Designing an antibody Fv against a Methylobacterium DUF6894 protein

The target is a DUF6894 family protein from an unclassified Methylobacterium, and the sequence used here may be a single domain of it.

Target sequence: MPLYFFDVYDGIMQLDEEGTECADLQAARLVAKQLLPNIARDELSQSADSHIYAVVVSDADHCPVYTVSLTVIGLWIIR

Starting antibody Fv: VH: EVQLVESGGGLVQPGGSLRLSCAASGFSLGVYYIHWVRQSPGKGLEWVARINYVLGRIRYADSVKGRFTISADTSKNTAYLQMNSLRAEDTAIYYCSRQWITPQSPLDYWGQGTLVTVSS VL: DIQMTQSPILLSASVGDRVTITCRASQDISSDLAWYQQRTNGSPRLLIYSASTLQSGVPSRFSGSRSGTDFTLTISSLQPEDEADYYCQQNYSTYLTFGAGTKVEIK

Computed backbone of the complex, before any changes:
């Protein structure tokens, strides 16, 4: 099975040096989409009101092939 | 608050089996490795196994490979260590601990441990 | 396997003393080393990670340093509550290994 790498961004880019075998890019895409909400869930209450979480999927040659992100914007509503 | 609570330890005869549980609260298992680390008077701290189910990553120490199986149940936010073919040298306090999914991250929270005694 | 050689095995010191514990890796591990404290009947507690970064909530009298494959934990002024076992641990490999531990006693 092909090897894919899942780099995580939560203010700094943290590189995946181990990799995970996935059947194809569609399977790797699903892993990235599952990983992303778990990152946000654990960090959201302690992060700034403006923050971006991302996962970048790279193939075996370390070429990026897919990315998914969540953007958080918290605003006070004051008259 | 982050908590890890181990359970399932006890007295077992050589060749027997036990299943340990590591119940996690205050964080999602999906973005952490859960590790099992055991401690005995003769060998100190010894890493046993790790799992992250989202990334499909499992590792075992050579001393337990083929006898122990680590798993996770995401609906219960719980990791498990199935220990088969137990030997006297497996006698230890078993801790679970967590590591953020990047490899440079430390084991930042540890449970209270559960005692496994393998004796006839 | 990456072997972590920790010394001394036992250290007796007085309150207020400067205490150092050394850990040597059998190969280059970059700065991928952590230090743990374990008090009697307690669980391991993270003190230092990435060789020199202090964990949140750990007193500033604890510090870590690296020189090549030699790593040092320093307690600048030993306190009574610092009586414990101390372990180093490498996470350069996915096969984690620990030092054998150092028992720090108060005289």

The site on the target has a helical part (V31, Q34, L35, N38, I39, R41 and D42), the strand residues F6 and V8, and a loop from Q14 to T20 that includes the acidic run D16, E17 and E18. Antibody residues are labelled by chain, heavy or light, and numbered sequentially along each chain, not by an antibody scheme. Residues without a chain label belong to the target.

Every structure and binding outcome here is computed, and none is measured. Each step makes one swap in the running best, initially the starting design, and is compared with it.

1. What happens when heavy V31I lengthens a hydrophobic side chain in CDR-H1? Prediction: binding is expected to stay about the same. Valine rests against N38 and I39 in the target's helical region, and isoleucine keeps these contacts while reaching D42. A nonpolar touch on an acidic residue probably adds little. The running best keeps valine.

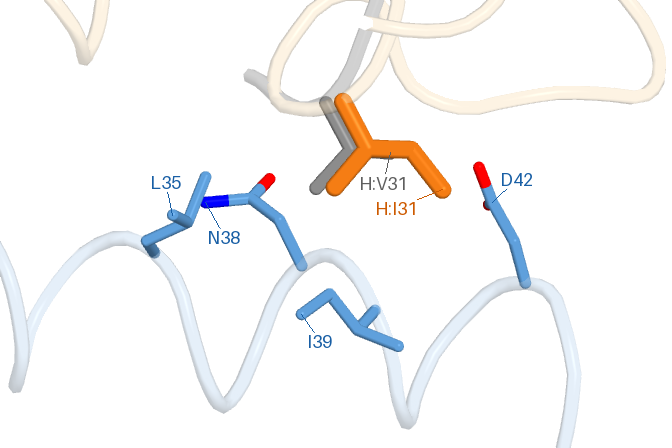
Heavy V31I, with the old side chain in gray, the new one in orange, and target L35, N38, I39 and D42 in blue. Throughout, dashed lines are the polar contacts of just the one model drawn; the text follows the consensus of the predictions, so the two can differ.

2. How does heavy L55W, which puts a large aromatic group in CDR-H2, fare? Prediction: the swap is disfavored by the calculation. Leucine lies against target F6 and hydrogen-bonds to T20 through its backbone. The tryptophan variant cannot be placed reliably on the target, so crowding by its rings is only a possible explanation. Leucine stays.

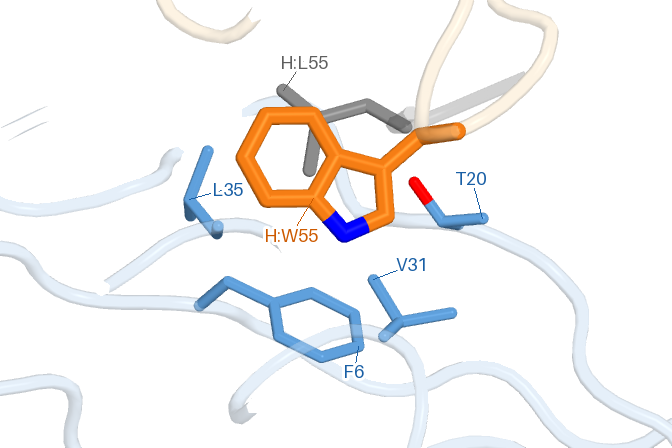
Heavy L55W, overlaid on the earlier design's pose, with target F6, T20, V31 and L35.

3. What does heavy Q104H do in CDR-H3? Prediction: the modelled interface improves. Glutamine has no consistent partner on the target, whereas histidine sits against E17 and forms a hydrogen bond with it. The stiffer ring may hold its donor within reach of the acidic loop. This variant becomes the running best.

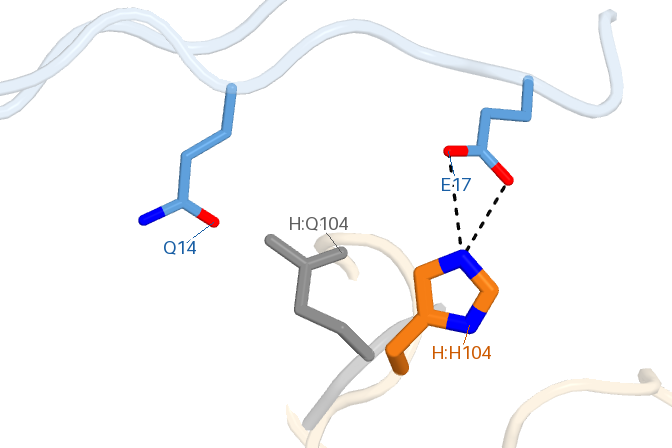
Heavy Q104H beside target Q14 and E17.

4. What follows when heavy R50N trades a CDR-H2 arginine for a neutral amide? Prediction: the swap is predicted to weaken binding greatly. Arginine forms a salt bridge with target E18, and the asparagine variant yields no dependable bound arrangement. Asparagine is shorter and uncharged, so losing that pairing is the likely cause. Arginine is retained.

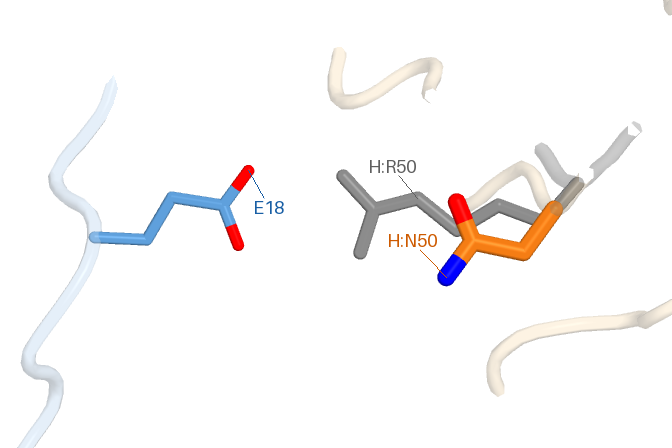
Heavy R50N shown with target E18.

5. How does the design respond to heavy P103M in CDR-H3? Prediction: this change is predicted to boost binding. Proline touches target L15 and E17, while methionine touches only E17, so the contacts do not explain the gain. Removing proline's backbone restraint might let the loop settle more comfortably. Methionine joins heavy H104 in the running best.

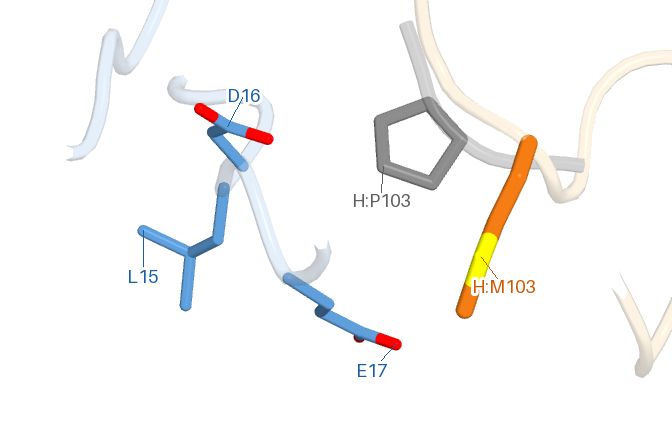
Heavy P103M near target L15, D16 and E17.

6. What is the effect of heavy R50H, which substitutes an imidazole ring? Prediction: the variant is expected to be a much weaker binder. The salt bridge to target E18 disappears, and histidine makes no lasting contact in its place. Being short and mostly neutral at physiological pH, it probably shares asparagine's shortcomings. The running best is unchanged.

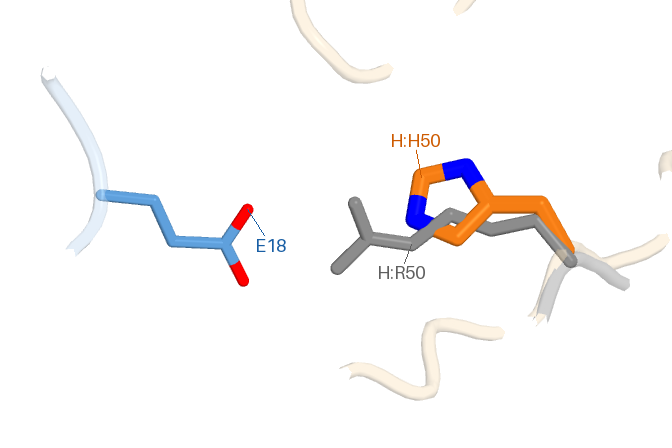
Heavy R50H alongside target E18.

7. What comes of heavy Y33W, an exchange of aromatic residues in CDR-H1? Prediction: the modelled interface deteriorates sharply. Tyrosine only grazes target E18, and the position of the tryptophan variant on the target is uncertain. So faint a contact does not account for the loss, though the larger ring system may disturb its neighbours. Tyrosine remains.

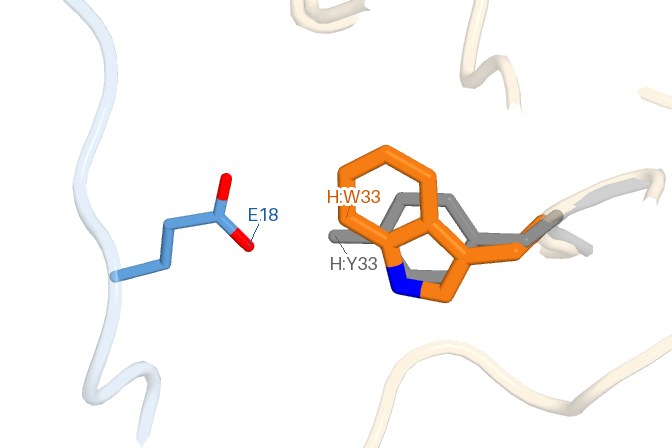
Heavy Y33W, superimposed on the earlier design's pose, with target E18.

8. How does heavy L55I, which keeps the side chain's size but moves its branch, compare? Prediction: it is predicted to diminish binding substantially. Isoleucine leans on target L35, replacing leucine's contact with F6 and backbone hydrogen bond to T20. Heavy I101 also loses its own contact with L35. Shape appears to matter here as well as hydrophobicity, and leucine is kept.

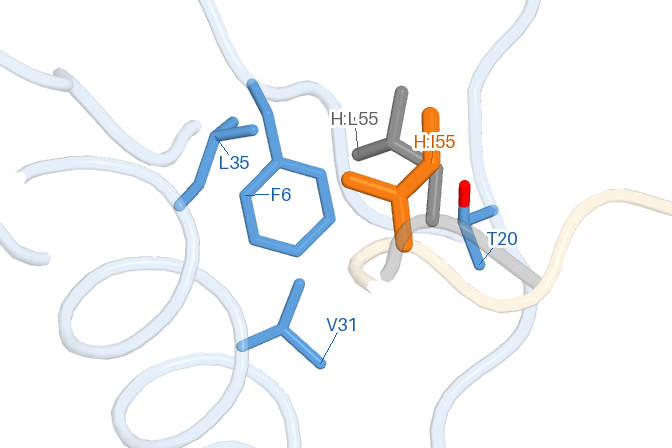
Heavy L55I among target F6, T20, V31 and L35.

9. What happens when heavy R57S places a small polar residue in CDR-H2? Prediction: the calculation strongly disfavors it. Arginine forms a salt bridge with target D16, lies along E18 and G19, and hydrogen-bonds to T20 and the G19 backbone. Serine merely brushes E18, and heavy L55 loses its backbone bond to T20. New contacts from heavy S28 to D42 and heavy L55 to L35 apparently cannot compensate. Arginine stays.

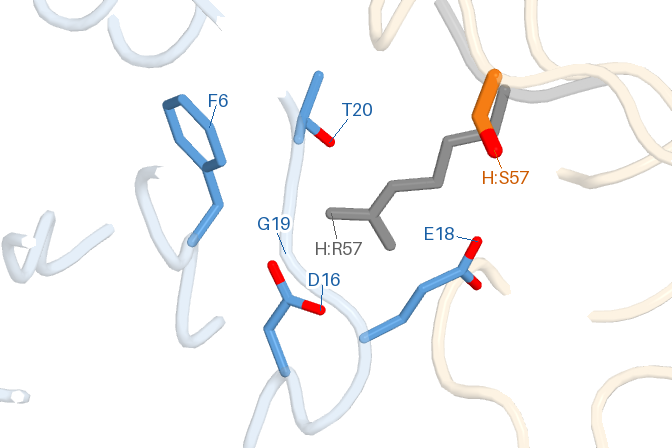
Heavy R57S with target F6, D16, E18, G19 and T20.

10. And what of heavy R57Y, which offers a ring and a hydroxyl group at the same position? Prediction: a far weaker binder is expected. No trustworthy bound structure emerges to compare with arginine's contacts along the target loop. Tyrosine has size, but presumably lacks the charge and flexibility to pair with D16 while following that loop. The swap is dropped.

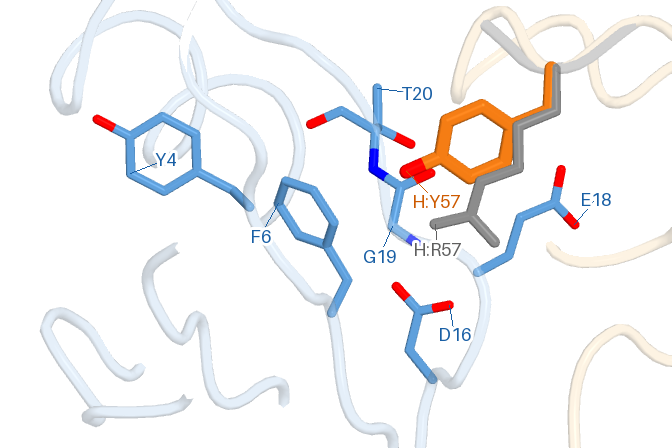
Heavy R57Y, overlaid on the earlier design's pose, with target Y4, F6, D16, E18, G19 and T20.

11. What does adding a methyl group through heavy S28T do in CDR-H1? Prediction: the modelled interface holds about level. Serine hydrogen-bonds to target N38 and, through its backbone, to D42. Threonine instead bonds to R41 and D42 and rests against R41. This looks like an even trade of polar contacts, and the running best keeps serine.

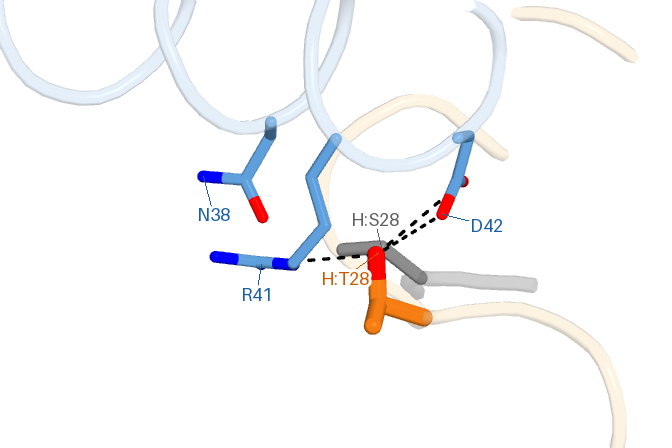
Heavy S28T next to target N38, R41 and D42.

12. How does heavy H104K, which brings a positive charge to CDR-H3, turn out? Prediction: the calculation shows no clear preference. Histidine's hydrogen bond to target E17 gives way to a glancing contact from lysine. General attraction to the acidic loop may make up for the missing bond. Histidine remains in the running best.

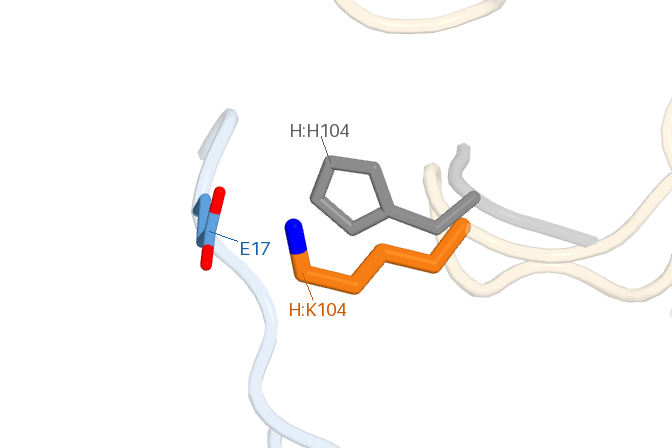
Heavy H104K shown with target E17.

13. What results when heavy L55E introduces a carboxylate into CDR-H2? Prediction: the swap is predicted to weaken binding severely. Leucine's contacts with target F6 and T20 give way to a complex too uncertain to interpret. Glutamate would plausibly suit neither the nonpolar F6 ring nor the acidic loop nearby. Leucine is retained.

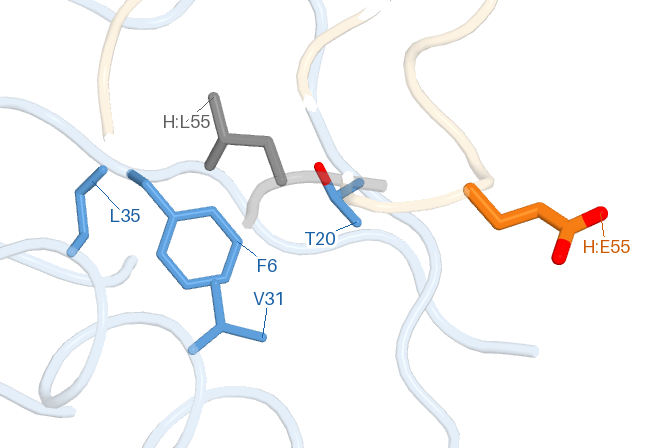
Heavy L55E, superimposed on the earlier design's pose, with target F6, T20, V31 and L35.

14. What difference does arginine make in CDR-H3, through heavy H104R? Prediction: the variant is expected to bind about as well as the running best. A salt bridge to target E17 replaces histidine's hydrogen bond. The cost of stripping water from the charges and ordering a long side chain may cancel the added attraction. Histidine stays.

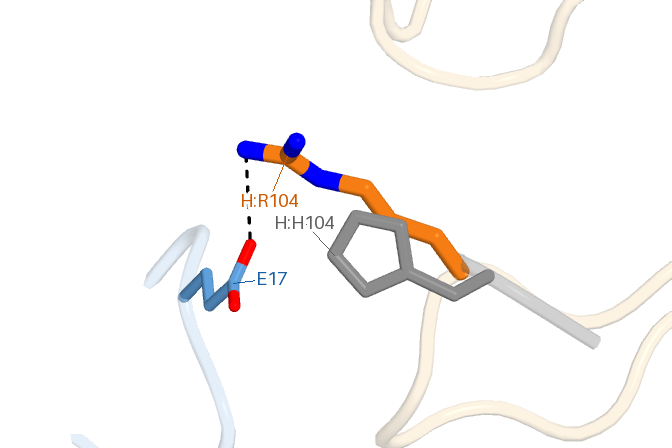
Heavy H104R beside target E17.

15. How does heavy V31T, which exchanges a methyl group for a hydroxyl, affect the design? Prediction: computed binding is essentially unchanged. Threonine preserves valine's contacts with target N38 and I39 and hydrogen-bonds to D42, while heavy S28 also gains a bond to D42. Such bonds may simply replace those made with water. Valine is kept.

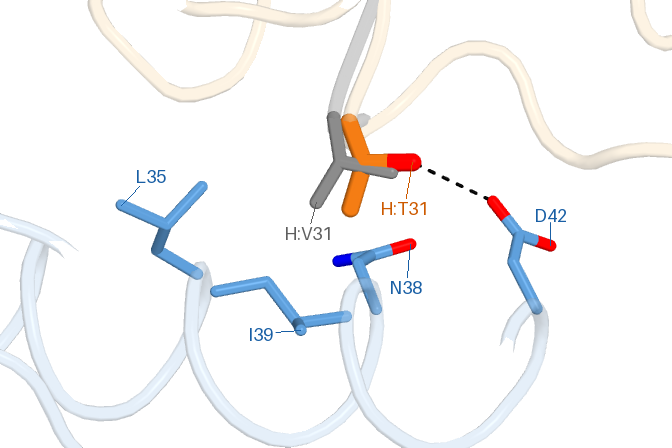
Heavy V31T near target L35, N38, I39 and D42.

16. What happens when heavy G30I gives a CDR-H1 glycine position a branched side chain? Prediction: the swap is predicted to strengthen binding. Glycine scarcely reaches target L35 and N38, whereas isoleucine nestles against both. Heavy V31 gains contact with L35 as heavy V54 loses it, and heavy S28 gives up its backbone bond to D42. Filling space against the helix probably outweighs those losses. Isoleucine enters the running best.

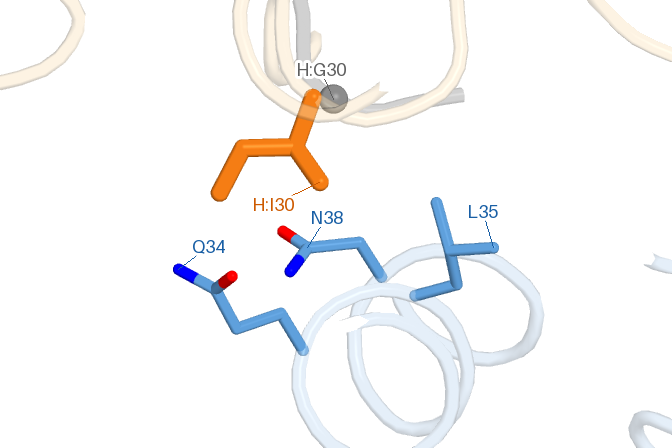
Heavy G30I with target Q34, L35 and N38.

17. What does heavy R57H, with its polar ring, do in CDR-H2? Prediction: the modelled interface deteriorates. Histidine keeps arginine's contacts with target E18 and G19 and the hydrogen bonds to T20 and the G19 backbone. However, the D16 salt bridge is gone, as is the hydrogen bond from heavy W100 to Q14. The surviving contacts may explain why histidine costs less than serine or tyrosine. Arginine remains.

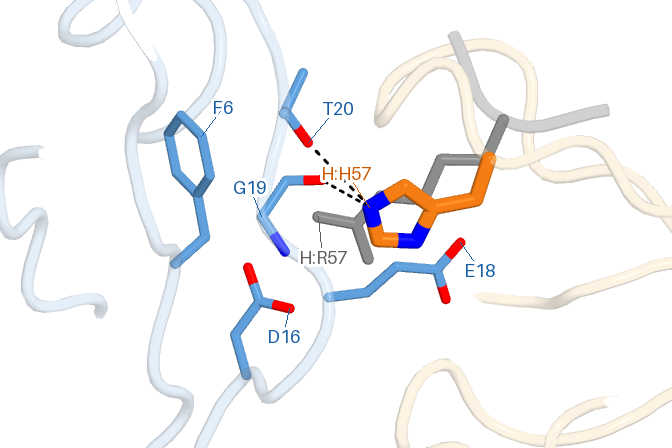
Heavy R57H among target F6, D16, E18, G19 and T20.

The best design overall carries heavy G30I, P103M and Q104H. It is expected to be a much stronger binder than the starting design, and its interface is predicted with moderate confidence.

Final sequence: VH: EVQLVESGGGLVQPGGSLRLSCAASGFSLIVYYIHWVRQSPGKGLEWVARINYVLGRIRYADSVKGRFTISADTSKNTAYLQMNSLRAEDTAIYYCSRQWITMHSPLDYWGQGTLVTVSS VL: DIQMTQSPILLSASVGDRVTITCRASQDISSDLAWYQQRTNGSPRLLIYSASTLQSGVPSRFSGSRSGTDFTLTISSLQPEDEADYYCQQNYSTYLTFGAGTKVEIK

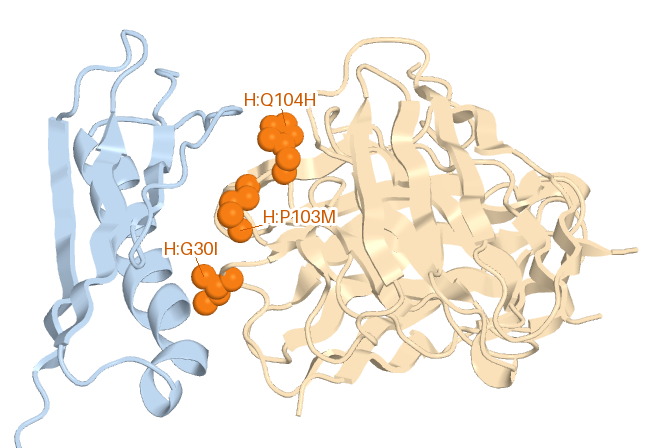
The whole final complex, with the target in pale blue, the binder in pale orange and the side chains that differ from the start as orange spheres.

Against this target, the predictions favor a heavy chain that meets the acidic loop with long, positively charged side chains. Heavy R50 pairs with E18 and heavy R57 with D16, and every replacement tried for either is disfavored. Heavy R59 also pairs with E18, while heavy W100 and T102 hydrogen-bond to Q14, though no step tests these positions. Opposite E17, histidine is favored over glutamine at heavy 104, with lysine and arginine doing about as well as histidine. Methionine is preferred to proline at heavy 103, for reasons the contacts leave open.

On the strand and helix, the predictions favor nonpolar side chains of a fitting shape: leucine at heavy 55 against F6, and isoleucine at heavy 30 against L35 and N38. Heavy 31 accepts valine, isoleucine or threonine, and heavy 28 serine or threonine, with no clear predicted gain from extra contacts to R41 or D42. The changes to avoid, by these calculations, are removing the arginine at heavy 50 or 57, enlarging heavy Y33 to tryptophan, and giving heavy 55 a bulkier, differently branched or acidic side chain.